The target was a DUF2190 family protein from Gammaproteobacteria: MRIADGNKIDLTAPIGGFIKDVPAKYGSLIVVPNYSAKEGQVVSCTYRGLFDGPIKAGDSPTFTGEDAYFHDGEFTKTLPVGDGAVTVPVGVFIDNGVLLMGFSVSG

The starting binder was an antibody Fv: VH: QVQLQESGPGLVAPSQSLSITCTVSGFSLTSSKINWVRQPPGKGLEWLGMISYFGNTYYNSALKSRLSISKDNSKSQVFLKMNSLHTDDTARYYCARESPYDPGYWGQGTTVTVSS VL: DIVLTQSPASLSASVGETVTITCRASGNIDTDIAWYQQKQGKSPQLLVYYAGFLADGVPSRFSGSGSGTQYSLKINSLQPDDFGSYYCQHLDPPRTFGGGTKLEIK

Binder residues are marked VH or VL and numbered sequentially along each chain; unmarked residues belong to the target. The site consisted mostly of loops. VH CDR-H1 and CDR-H2 met the stretch from D52 to I55, along with F63 and N96, while CDR-H3 lay against I19 and V22. VL covered I19, K20 and Y35 through K38. All structures and binding outcomes here came from computation, with no measurements behind them. Each variant was built on and compared with the template, the best design up to that point.

The first variant combined VH T30L, F54K and N56R. VH T30 had hydrogen-bonded to I55, VH F54 had filled a largely hydrophobic pocket including I55, F63, F93 and V98, and VH N56 had hydrogen-bonded to N96. The variant was predicted to bind far worse and had no reliable pose. Burying lysine among nonpolar groups was a plausible cause.

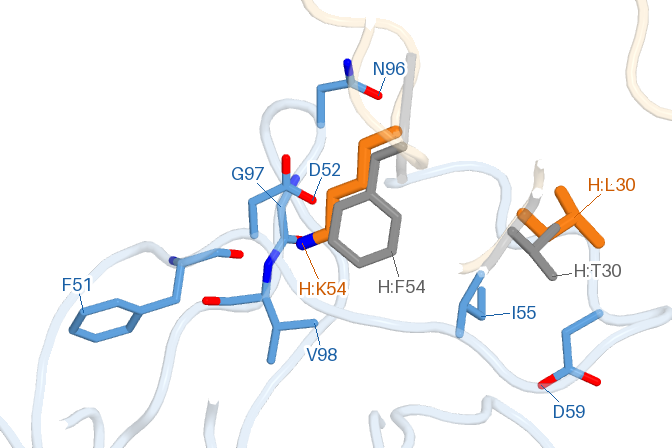
VH F54K and T30L laid onto the template's pose near D52, I55 and N96, with old side chains gray, new ones orange and target residues blue. Only one of the repeated predictions is pictured each time, with dashes for its possible hydrogen bonds; the description keeps to bonds found in a majority of the models.

VH T30Y, S52F and Y53T replaced the I55 partner, a serine hydrogen-bonded to D52, and a ring resting on D52, G53 and P54. The set was predicted to be neutral. VH Y30 kept the backbone bond to I55 and reached A57 and G58, while VH T53 took over hydrogen bonding to D52. Gains and losses may have cancelled, and the template stayed.

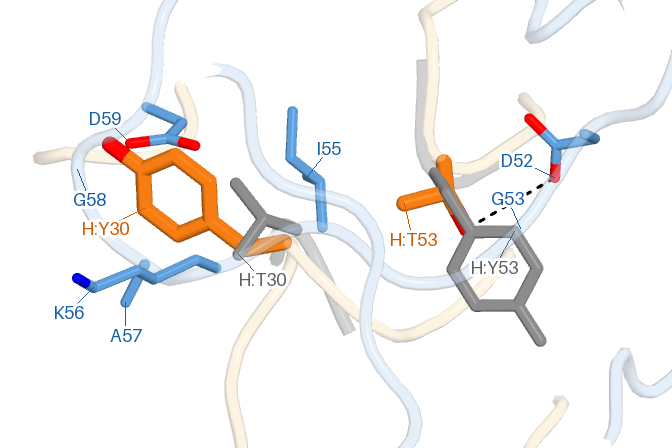
VH T30Y and Y53T beside D52, G53, I55 and A57.

VH F54L changed the pocket residue, and VH Y101R replaced a ring lying on I19 and V22. This pair came out ahead in the prediction and became the template. VH L54 retained D52, I55 and F63, though VH N56 lost its bonds to N96. VH R101 still touched I19 and hydrogen-bonded to the backbone of G16 and G17, and VL G52 gained a backbone bond to K38. Arginine suits exposed carbonyls, which may have helped, but neither change was tested alone.

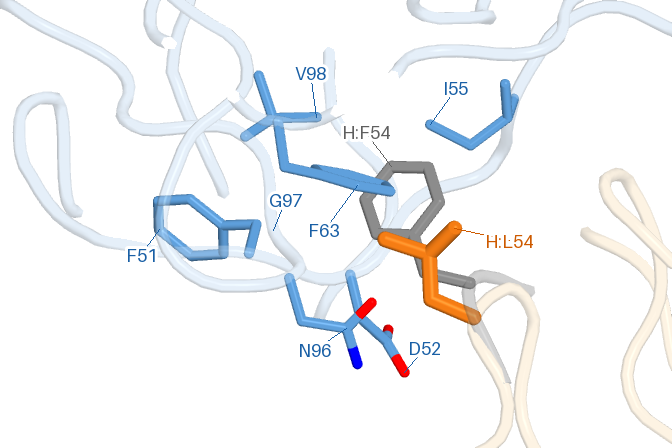
VH F54L among D52, I55, F63 and N96.

Next came VH Y53M, at the ring over D52 to P54, and VL Y50D, at the ring against I19, K20 and S36. The prediction put this variant far behind, without a dependable pose. Both flat contact surfaces were gone, and aspartate was probably a poor neighbour for nonpolar I19.

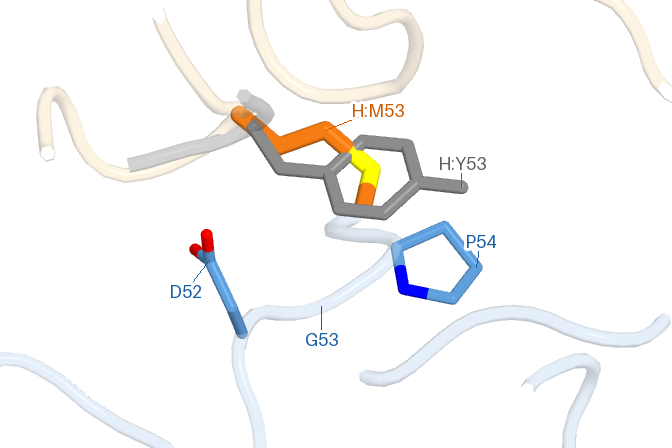
VH Y53M beside D52, G53 and P54.

VH L54F returned phenylalanine to the pocket at I55 and F63, together with VL A51P and P93N at positions without stable target contacts. The variant scored below the template. VH F54 regained F93, N96, G97 and V98, so the added contact did not explain the result. Adding one proline and removing another may have disturbed the VL loops.

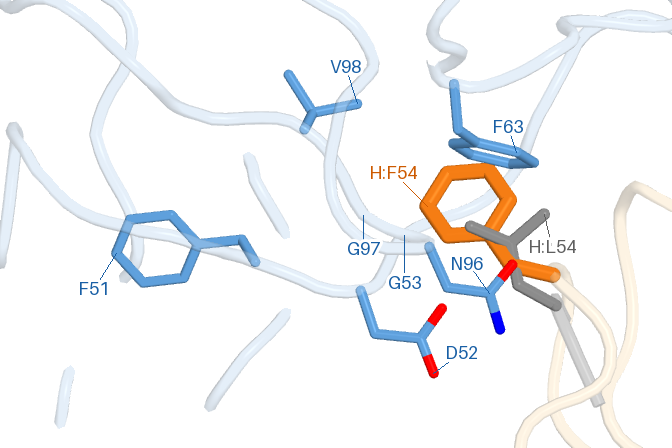
VH L54F near D52, F63, N96 and V98.

VH S52G and N56D altered residues that both now hydrogen-bonded to D52, and VL G52A altered the backbone partner of K38. Together they were predicted to be deleterious. VH G52 lost contact, VL A52 only grazed K38, and VH D56 sat close to D52. Trading hydrogen bonds for repulsion between carboxylates was the likely cost.

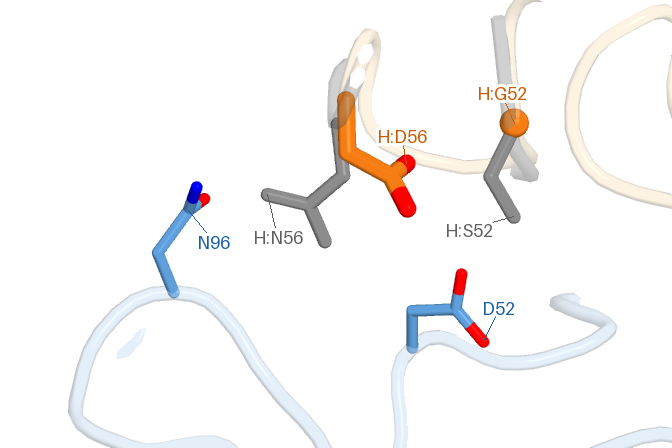
VH N56D and S52G near D52 and N96.

In VH S31D, VH S52V and VL F53M, the old residues had respectively brushed P54, I55 and E74, bonded to D52, and covered I19 and S36 through K38. Predicted binding was far worse, and the pose was uncertain. Possible causes included an acid near E74, a missing hydroxyl at D52 and a missing ring over I19.

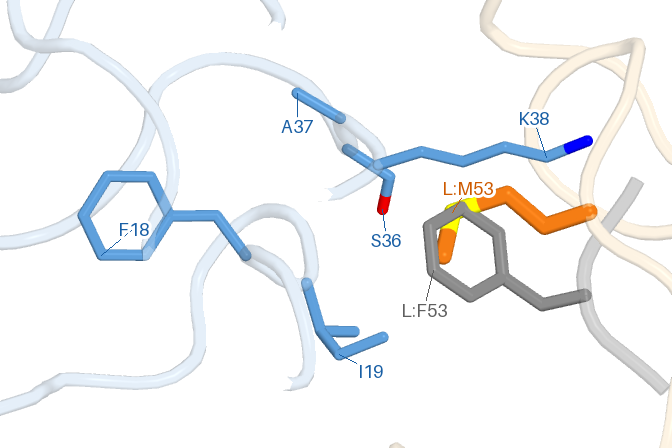
VL F53M beside I19, S36, A37 and K38.

VL D30H changed a residue resting on Y35, and VL G52N changed the one bonded through its backbone to K38. The pair was predicted to be beneficial and was carried forward. VL H30 stayed on Y35, and VL N52 kept the backbone bond while adding packing against K38. Meanwhile VH R101 lost its G17 bond, and VL F53 left S36 and A37. A ring against Y35 or the closer fit at K38 may have outweighed those losses.

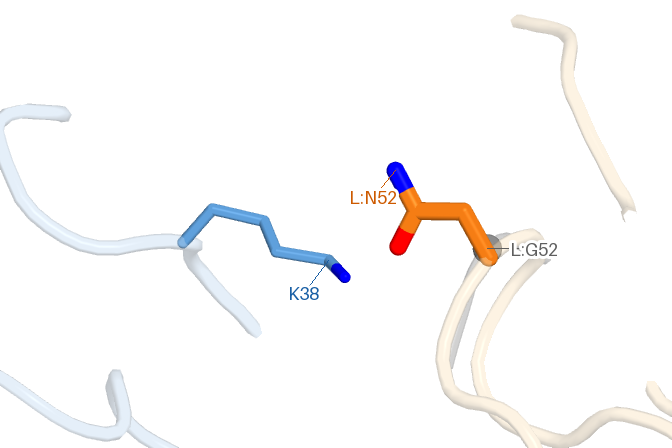
VL G52N next to K38.

VH N56R replaced a hydrogen-bond partner of D52, accompanied by VH S99A and D102N, where neither old residue had held a contact. This variant was predicted to bind better and became the template. VH R56 barely reached D52, but VH L54 gained N96 and VH R101 recovered G17. The benefit may have been indirect, through loop shape or a more positive charge near the acidic D52. Arginine at VH 56 had also been in the first variant, so it was no guarantee of a gain.

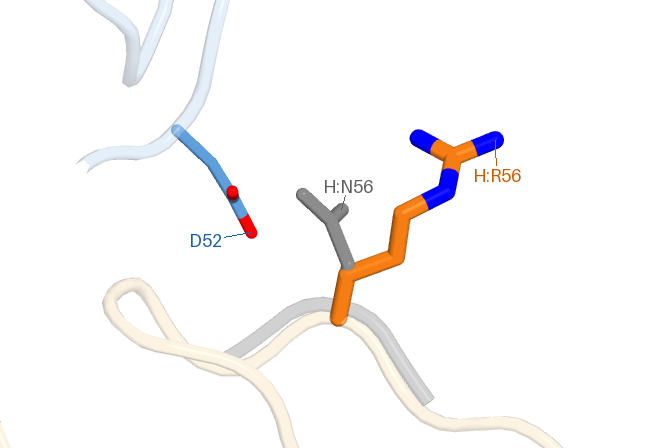
VH N56R near D52.

VH S52T, VH L54F and VL H30R changed the contacts with D52, the pocket and Y35, respectively. The result came out behind in the prediction. Yet VH T52 kept its hydrogen bond, VH F54 touched more of the pocket, and VL R30 added a bond to Y35. The contacts offered no explanation, although restoring phenylalanine had again accompanied a decline.

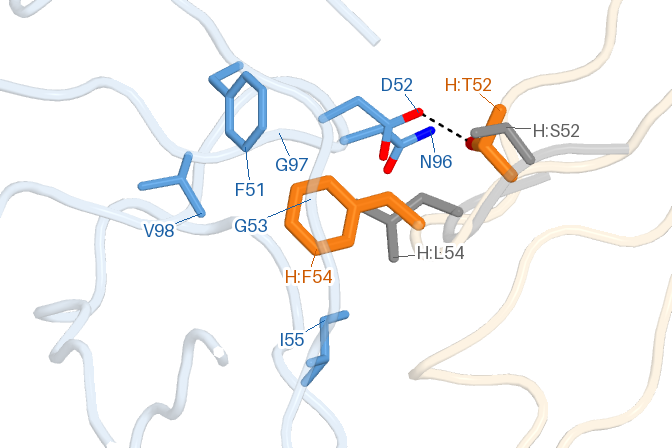
VH L54F and S52T near D52, I55, N96 and V98.

VH Y53S, VH R101E and VL D32L replaced the ring on P54, the arginine at G16 and G17, and a salt bridge to K20. The combination was predicted to be very damaging, and no pose could be trusted. Glutamate cannot donate hydrogen bonds to carbonyls and leucine cannot pair with lysine's charge, so several anchors probably failed at once.

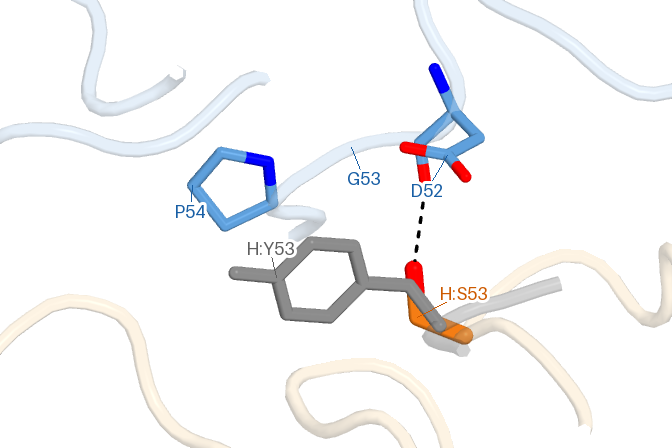
VH Y53S beside D52, G53 and P54.

Another variant carried VH L54N in the pocket, VH R101I at the G16, G17 and I19 contact, and VL Y50F against I19, K20 and S36. It scored far below the template. VH N54 bonded to N96 but left I55 and F63, and VH I101 made no lasting contact. Since VL F50 kept all the tyrosine's partners, the VH changes were the likelier cause.

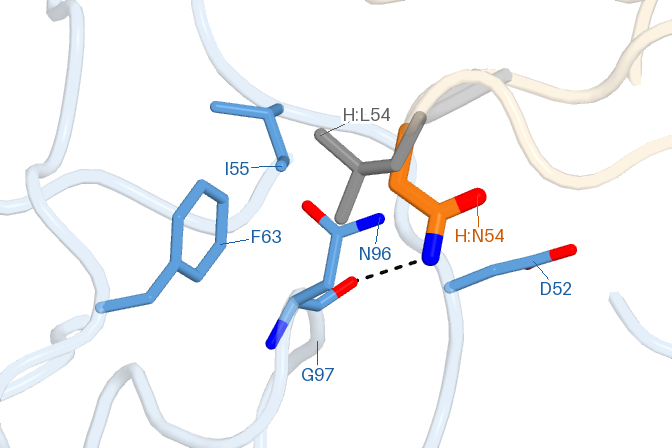
VH L54N among D52, I55, F63 and N96.

VL T31G removed a side chain that skimmed S36, and VL F53H replaced the ring on I19 and K38. The pair was predicted to bind much worse. VL G31 made no steady contact, VL H53 hardly touched I19, VH R101 lost its backbone bonds, and VL D92 came near the like-charged D21. The more polar ring may have loosened this side of the interface.

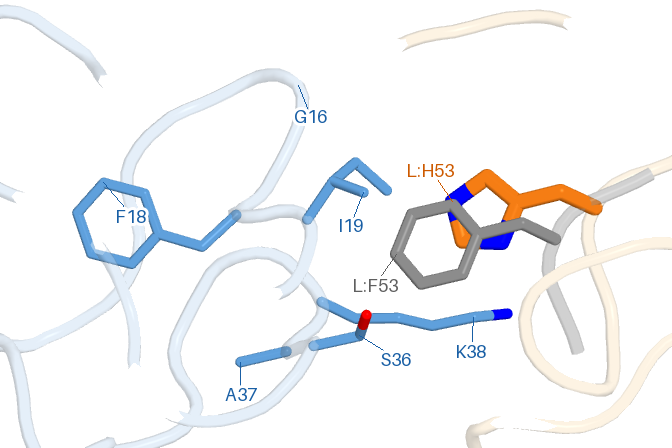
VL F53H near I19, S36, A37 and K38.

VH S52R, VL Y50D and VL D92W replaced the serine bonded to D52, the ring on I19, K20 and S36, and another salt bridge to K20. These changes were predicted to be strongly deleterious. VH R52 formed salt bridges with D21 and D52, but VL D50 retained only S36, VL W92 scarcely met K20, and VH R101 lost G16, G17 and I19. The new charge pairs apparently could not offset the losses around I19 and K20.

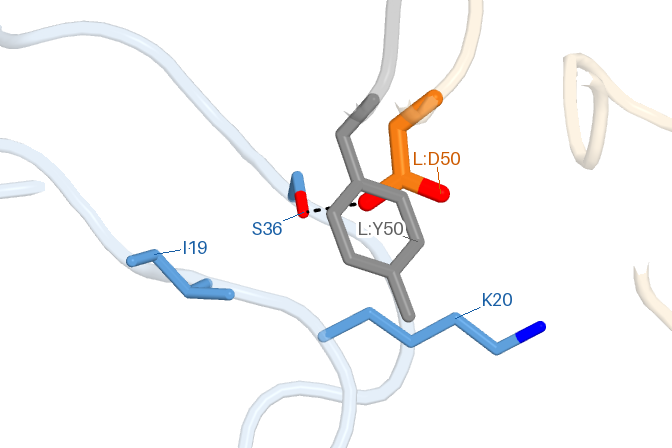
VL Y50D beside I19, K20 and S36.

VH L54I, VH P100R and VL F53Y changed residues touching, in turn, the pocket, V22 and P54, and I19 and K38. The variant fell far behind in the prediction, with no credible pose. Two changes were conservative, which made arginine in place of the rigid, nonpolar proline a natural suspect, but isoleucine's branching or tyrosine's hydroxyl could also have mattered.

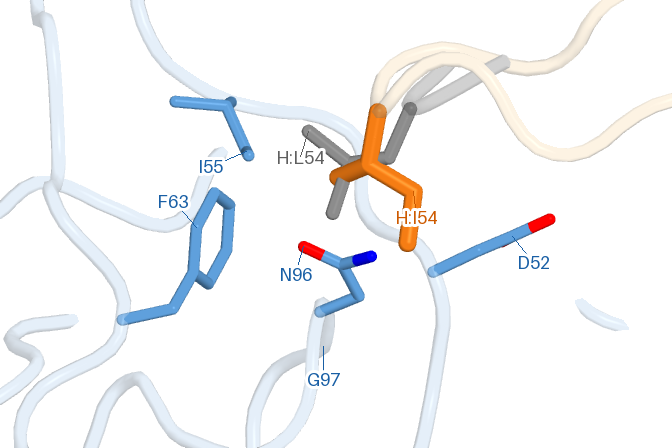
VH L54I near D52, I55, F63 and N96.

VH S28G removed a side chain against A57, and VL D32H replaced an acid paired with K20. The variant was predicted to bind worse. VH G28 only brushed A57, and VL H32 still touched K20 but without the salt bridge. Mostly uncharged histidine was probably a weaker partner for lysine.

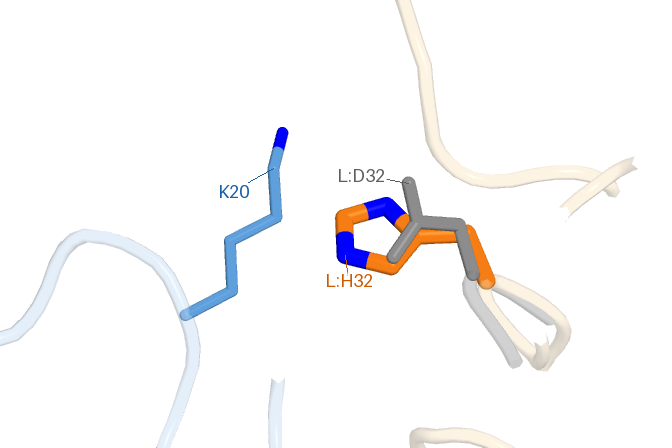
VL D32H next to K20.

VH Y53H and L54T altered the ring over D52 to P54 and the neighbouring pocket leucine. They scored far below the template. VH H53 kept that packing and added hydrogen bonds to D52, while VH T54 bonded to N96 but lost I55. As with asparagine at VH 54, polar bonds seemed a poor exchange for nonpolar filling.

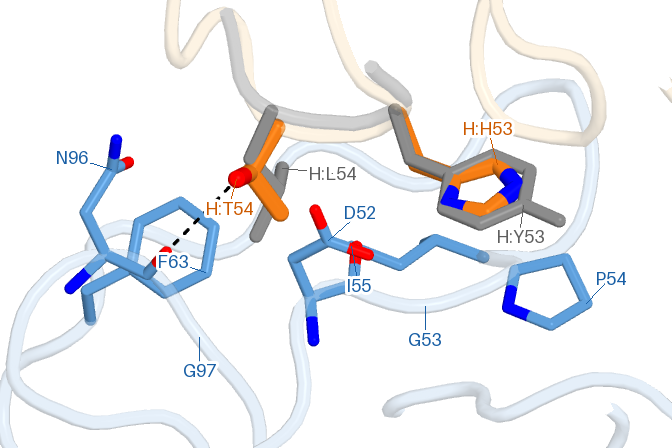
VH L54T and Y53H near D52, P54, I55, F63 and N96.

The best design was the template established by the ninth variant. It carried VH F54L, N56R, S99A, Y101R and D102N with VL D30H and G52N, had a confidently modelled interface, and was predicted to bind far better than the start.

Its sequence was: VH: QVQLQESGPGLVAPSQSLSITCTVSGFSLTSSKINWVRQPPGKGLEWLGMISYLGRTYYNSALKSRLSISKDNSKSQVFLKMNSLHTDDTARYYCAREAPRNPGYWGQGTTVTVSS VL: DIVLTQSPASLSASVGETVTITCRASGNIHTDIAWYQQKQGKSPQLLVYYANFLADGVPSRFSGSGSGTQYSLKINSLQPDDFGSYYCQHLDPPRTFGGGTKLEIK

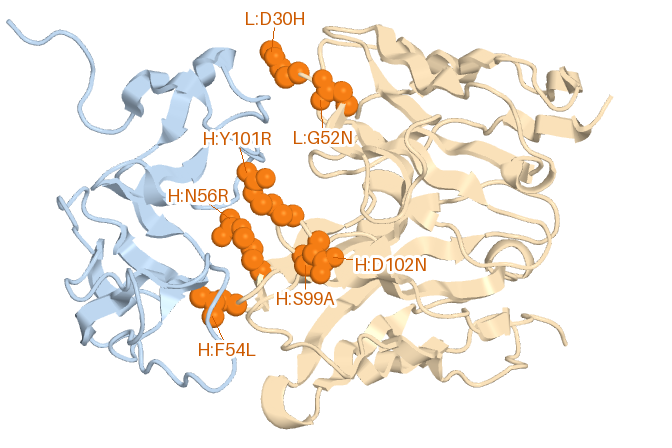
The final complex, with the target pale blue, the binder pale orange and side chains that differ from the start as orange spheres.

Because changes always came in groups, the preferences at single positions remained inferences. On VH, the predictions favored a nonpolar residue at 54 against I55 and F63, with leucine ahead of phenylalanine, and arginine at 101 reaching the G16 and G17 backbone. They favored retaining a hydrogen-bond donor for D52, supplied by VH S52, along with the backbone pairing of VH 30 with I55 and the packing of VH Y53 and P100 on P54. On VL, they favored aromatic rings at 50 and 53 over I19, acids at 32 and 92 for K20, and histidine at 30 on Y35 together with asparagine at 52 on K38.

The predictions disfavored polar or charged residues in the pocket, acids beside D52 or I19, and loss of the K20 salt bridges or the VH R101 backbone bonds. Extra contacts did not by themselves improve predicted binding, particularly when these anchors were given up to make them.